Client: The target is an Actinomycetes protein of the polyketide cyclase / dehydrase and lipid transport family: MPKNLEATVDILAAPERVWQIVSDLSRMPEFSPMTRKMIPLGTPKAGTWTVNWNKDGWKVWPTSSRIVRFEPEREFAFRMNENGTTWSFTLEPIANGTRLTERRDVSAGVRWPVRKVIDTVLGGEPAFEENLLDGMKKTLAAIKAAAEAA

The starting nanobody, numbered sequentially along its chain, is: QVQLVESGGGLVQPGGSLRLSCAASGSDISDYSLGWYRQAPGKQRELVAHILIVGTTNYADSVKGRFTISRDNAKNTVYLQMNSLKPEDTAVYYCNEYLAGGGPGGPTPVLGGASWGQGTQVTVSS

How does it sit?

Consultant: Its CDR2 lies against target strand residues including Trp49, Trp53 and Pro62. CDR3 reaches the target's Trp61, Trp87 and the helix around Pro113, while Ser33 in CDR1 hydrogen-bonds to target Asn81 and Glu82. Every structure and binding verdict here is computed, not measured.

Client: Does the first substitution, N58Y, do anything to binding?

Consultant: Yes, it greatly weakens predicted binding. Asn58 in CDR2 rests against target Trp53 and Pro62. Tyrosine may be too bulky there, but the variant cannot be placed reliably.

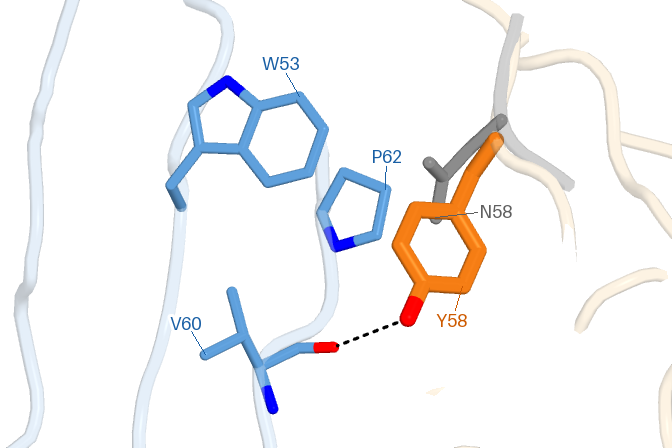
N58Y near target Trp53 and Pro62, with the old side chain gray, the new one orange and target residues blue. The close-ups each come from a single predicted structure, whose polar contacts are dashed; the discussion ignores those that don't recur across predictions.

Client: Are L52F, P107R and A114P together harmful or helpful?

Consultant: Very harmful, in the prediction. Binder Leu52 originally touches target Pro62 and Thr63, binder Pro107 meets Met34 and Trp61, and binder Ala114 meets Trp112. No trustworthy arrangement emerges, and the blame cannot be divided.

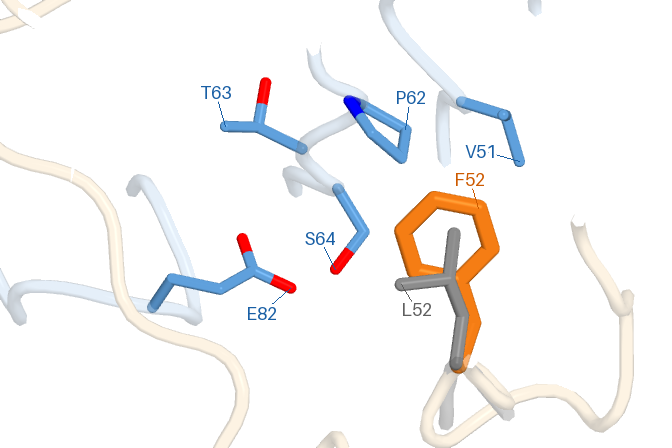
L52F near target Pro62, Thr63 and Ser64.

Client: With L52E alone, does the binder attach better?

Consultant: No, it is predicted to attach far less well, with its placement uncertain. Glutamate probably puts a charge where the CDR2 leucine offers nonpolar packing against target Pro62 and Thr63.

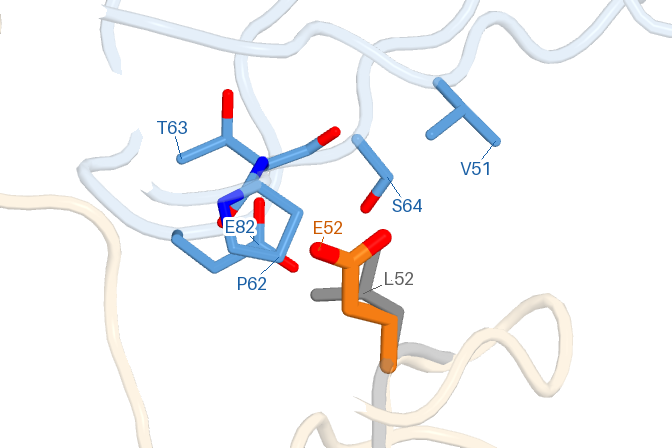
L52E laid onto the earlier pose, near target Pro62, Thr63 and Glu82.

Client: Does L99N with P107Y weaken or strengthen the association?

Consultant: It sharply weakens the modelled association. In CDR3, Leu99 lies on target Pro113, and Pro107 on target Met34 and Trp61. Added polarity or bulk could disturb these nonpolar patches, but there is no dependable structure to say which.

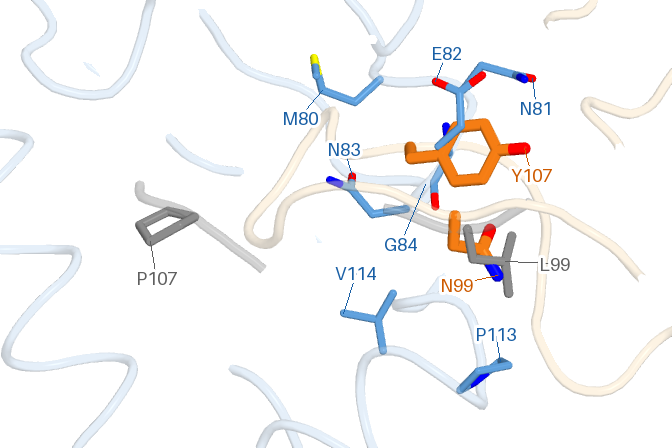
L99N and P107Y laid onto the earlier pose, with target Met80, Pro113 and Val114.

Client: Do I53P, V54P and G106I change anything?

Consultant: Yes, they strengthen predicted binding, and this becomes the parent sequence. In CDR2, Pro53 keeps isoleucine's contact with target Trp49 but drops Asn81, while Pro54 adds target Val51 and Ser64 to valine's Leu41 and Trp49. In CDR3, Gly106 only grazes target Met34 and Leu132, whereas Ile106 leans on target Trp87. Binder Asp31 gains a backbone hydrogen bond to Asn81, and binder Thr56 reaches Val51. A stiffer CDR2 or extra hydrophobic surface might help, though this round cannot separate them.

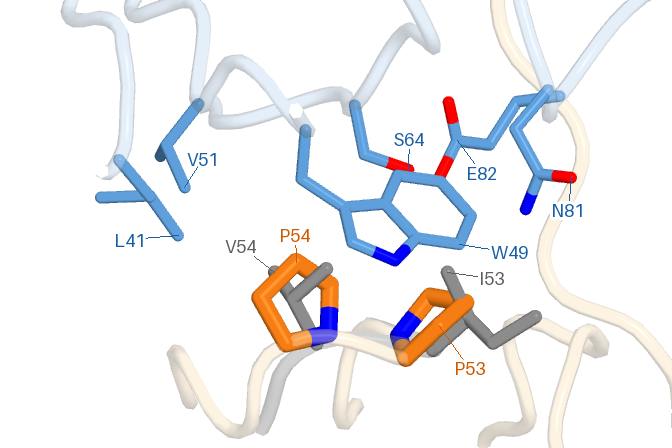
I53P and V54P near target Leu41, Trp49 and Val51.

Client: Is P107V harmful or helpful to that complex?

Consultant: Helpful, as computed, and it joins the parent sequence. The CDR3 proline by now only skims target Met34 and Phe128, while valine settles against target Asn54 and Trp61, suggesting that a compact branched group fits better. Other contacts shift too: binder His50 replaces Tyr98 in hydrogen-bonding to the target's Pro62 backbone.

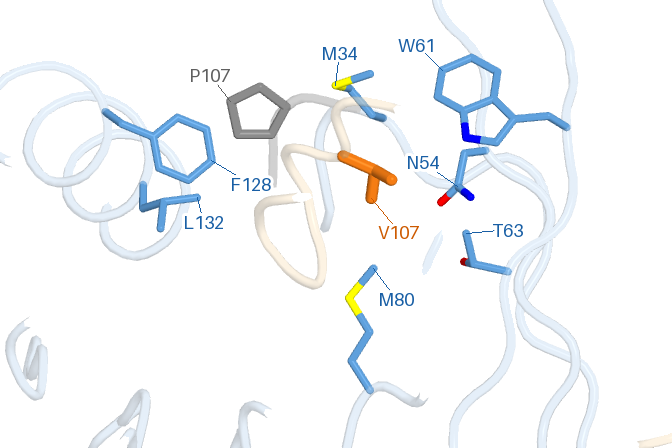
P107V near target Met34, Asn54 and Trp61.

Client: After A100R and G102A, does it attach better?

Consultant: No, expected attachment is far poorer, with no convincing pose. In the parent's CDR3, Ala100 and Gly102 both bond through their backbones to target Asn83, and Ala100 also to Glu82. Larger side chains may obstruct that close approach.

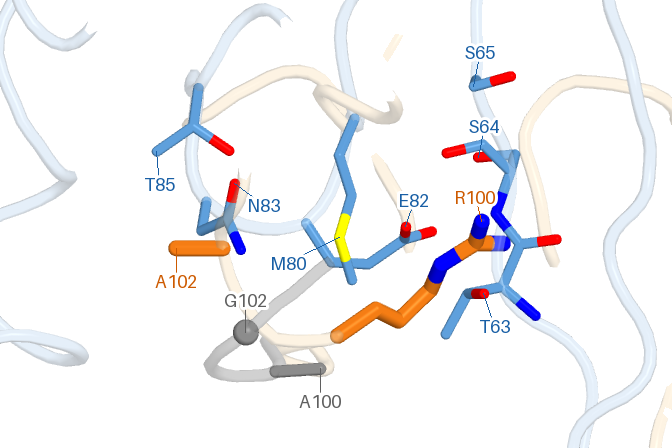
A100R and G102A laid onto the earlier pose, near target Glu82 and Asn83.

Client: Do P54M, P104L and G113I weaken or strengthen the association?

Consultant: They weaken it greatly in the prediction. Binder Pro54 covers target Leu41, Trp49 and Val51, binder Pro104 meets Phe78 and Trp87, and binder Gly113 brushes Pro113. Losing the prolines could alter loop shape, but the new contacts are too uncertain to read.

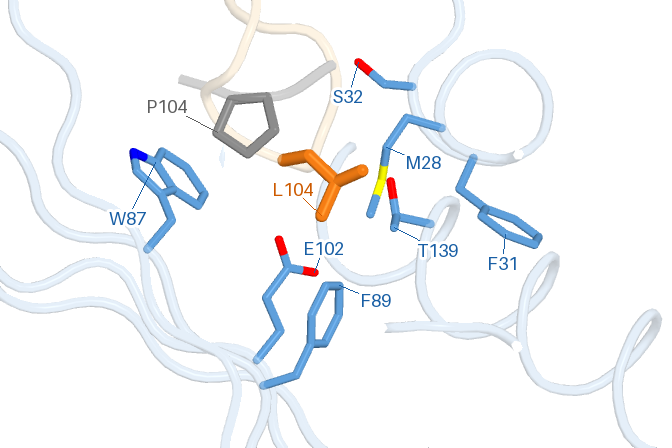
P104L near target Phe31, Ser32 and Trp87.

Client: Do S33R, N58I and G102F affect binding?

Consultant: Yes, predicted binding falls steeply, leaving no reliable docking. Binder Ser33 and Gly102 normally hydrogen-bond along the target's Asn81 to Asn83 loop, and binder Asn58 touches Pro62. Crowding at that loop is plausible, although no substitution is isolated.

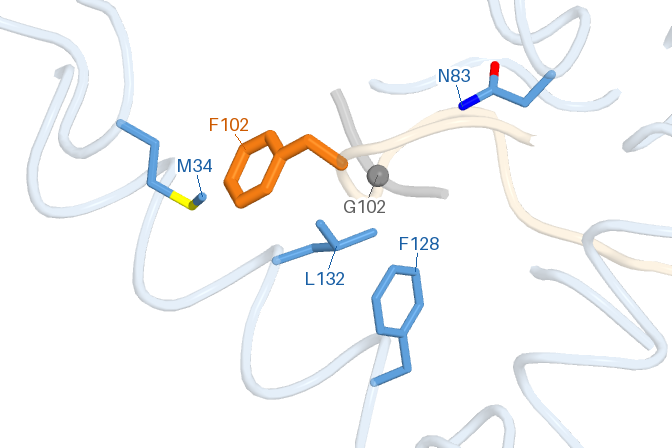
G102F laid onto the earlier pose, near target Asn83, Phe128 and Leu132.

Client: Are P104Y, T108I and P109I harmful or helpful?

Consultant: Very harmful, as modelled. Along CDR3, position 104 keeps target Trp87 but trades Phe78 for Gly135, position 108 moves from target Leu122 to Trp61, and position 109 from Trp61 to Val117. Contacts elsewhere are both gained and lost. The loop seems to rearrange, but the contacts alone do not explain so large a drop.

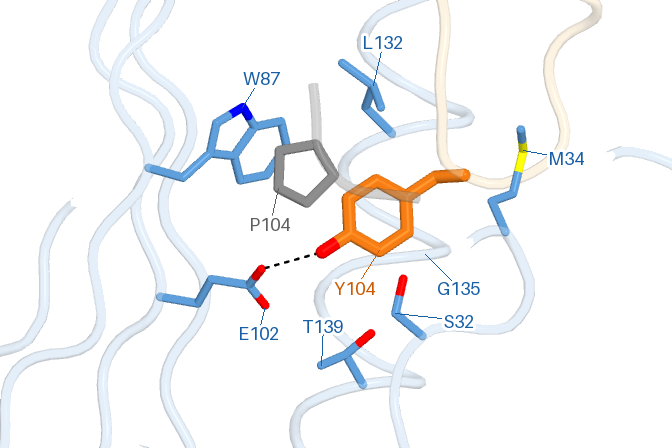
P104Y near target Trp87 and Gly135, with the old binder laid onto the new pose.

Client: Does G103E make it attach better?

Consultant: No, it is predicted to attach less well. The CDR3 glycine hardly meets target Met80, Trp87 and Leu132. Glutamate contacts Trp87, hydrogen-bonds to target Asn83 and Thr85, and forms a salt bridge with target Arg104. Stripping water from the charge may cost more than those bonds repay.

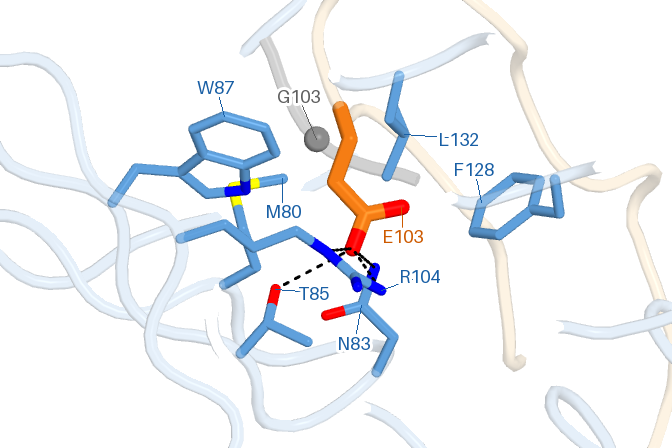
G103E near target Asn83, Thr85, Trp87 and Arg104.

Client: Does G101L with T108R weaken or strengthen the association?

Consultant: It strengthens the computed association, and both enter the parent sequence. In CDR3, Gly101 makes only glancing contacts, whereas leucine nestles against target Ile118, Val121 and Phe128. Binder position 108 exchanges target Leu122 for a salt bridge with Glu125 and contact with Phe128. Both suit a hydrophobic helical surface with an acidic neighbour, and either could be responsible.

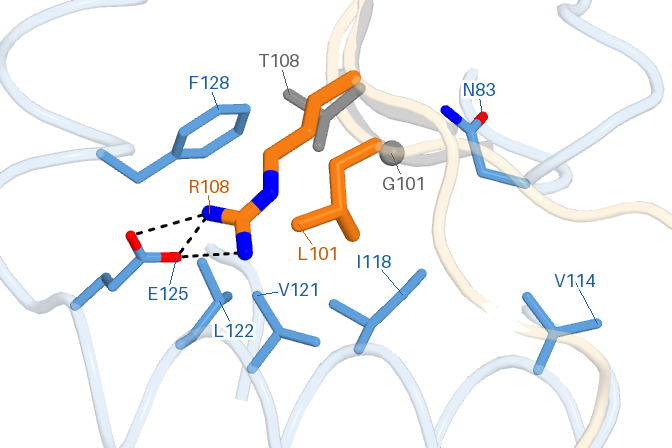
G101L and T108R near target Ile118, Val121, Glu125 and Phe128.

Client: Does G105S do anything at all?

Consultant: Not really, it is predicted to be neutral, and the parent keeps glycine. This CDR3 position swaps a backbone hydrogen bond with target Met34 for one with Ser32, plus contact with target Gly135, apparently an even trade.

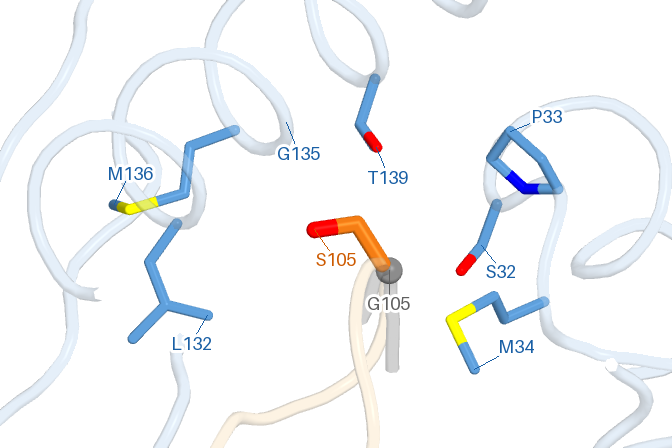
G105S near target Ser32, Met34 and Gly135.

Client: Is G102D harmful or helpful?

Consultant: Harmful, by prediction. The CDR3 glycine bonds through its backbone to target Asn83. Aspartate instead hydrogen-bonds to target Thr85 and Trp87 and pairs with target Arg104, while binder His50 and Pro104 lose hydrogen bonds. As with G103E, burying an acid here may be too costly.

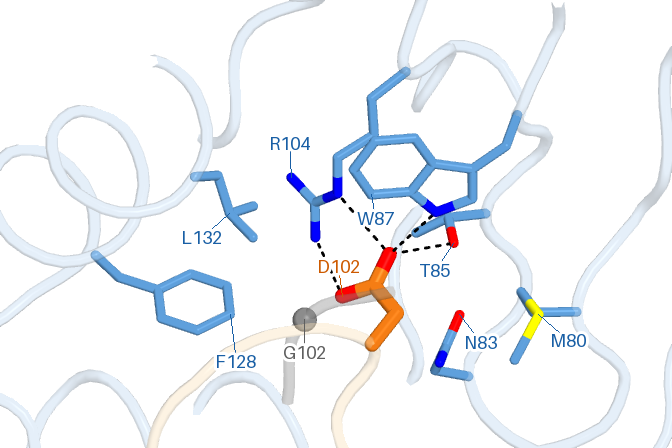
G102D near target Asn83, Thr85, Trp87 and Arg104.

Client: After T56I and A100V, does it attach better?

Consultant: No, modelled attachment is weaker. In CDR2, Ile56 touches target Val51, Trp53 and Pro62, just as threonine does. In CDR3, Val100 keeps alanine's backbone bonds and adds packing against target Thr63 and Glu82. Binder His50 loses its hydrogen bond, but the contacts offer no clear explanation.

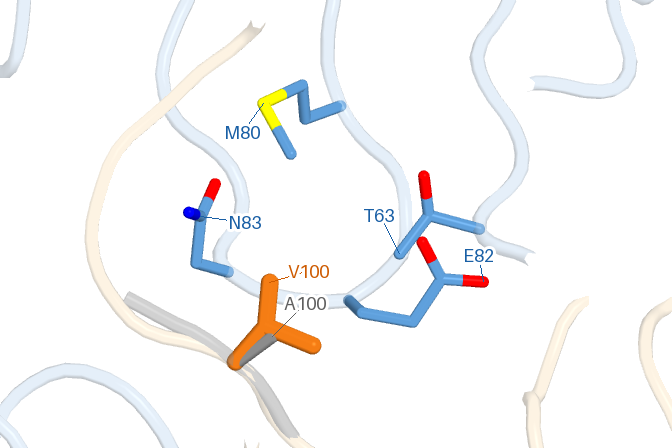
A100V near target Thr63, Glu82 and Asn83.

Client: Which design is best overall?

Consultant: The one carrying I53P, V54P, G101L, G106I, P107V and T108R, predicted to bind far better than the start, with a confidently modelled interface: QVQLVESGGGLVQPGGSLRLSCAASGSDISDYSLGWYRQAPGKQRELVAHILPPGTTNYADSVKGRFTISRDNAKNTVYLQMNSLKPEDTAVYYCNEYLALGGPGIVRPVLGGASWGQGTQVTVSS

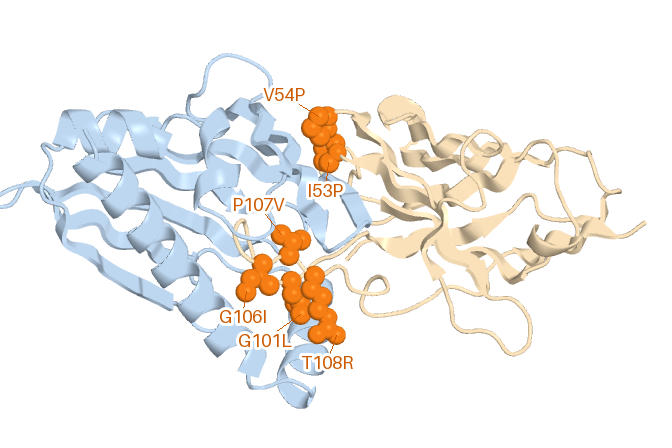
The final complex, with the target pale blue, the binder pale orange and side chains that differ from the start as orange spheres.

Client: What does this target want from a binder?

Consultant: In CDR2, the predictions favor nonpolar packing against the target's strands, through Leu52, Pro53 and Pro54, with a modest-sized Asn58 alongside. In CDR3, they favor hydrophobic Leu101 and Ile106 around target Phe128, Val107 on target Trp61, and a positive Arg108 beside target Glu125. Of the retained substitutions, only P107V shows its benefit alone.

They also favor keeping binder Ser33, Ala100 and Gly102 small where they hydrogen-bond to the target's Asn81 to Asn83 loop, and binder Pro104 against Phe78 and Trp87, though that evidence comes mostly from combined substitutions. They disfavor tyrosine at binder position 58 and acids at 52, 102 or 103, even where a new salt bridge forms.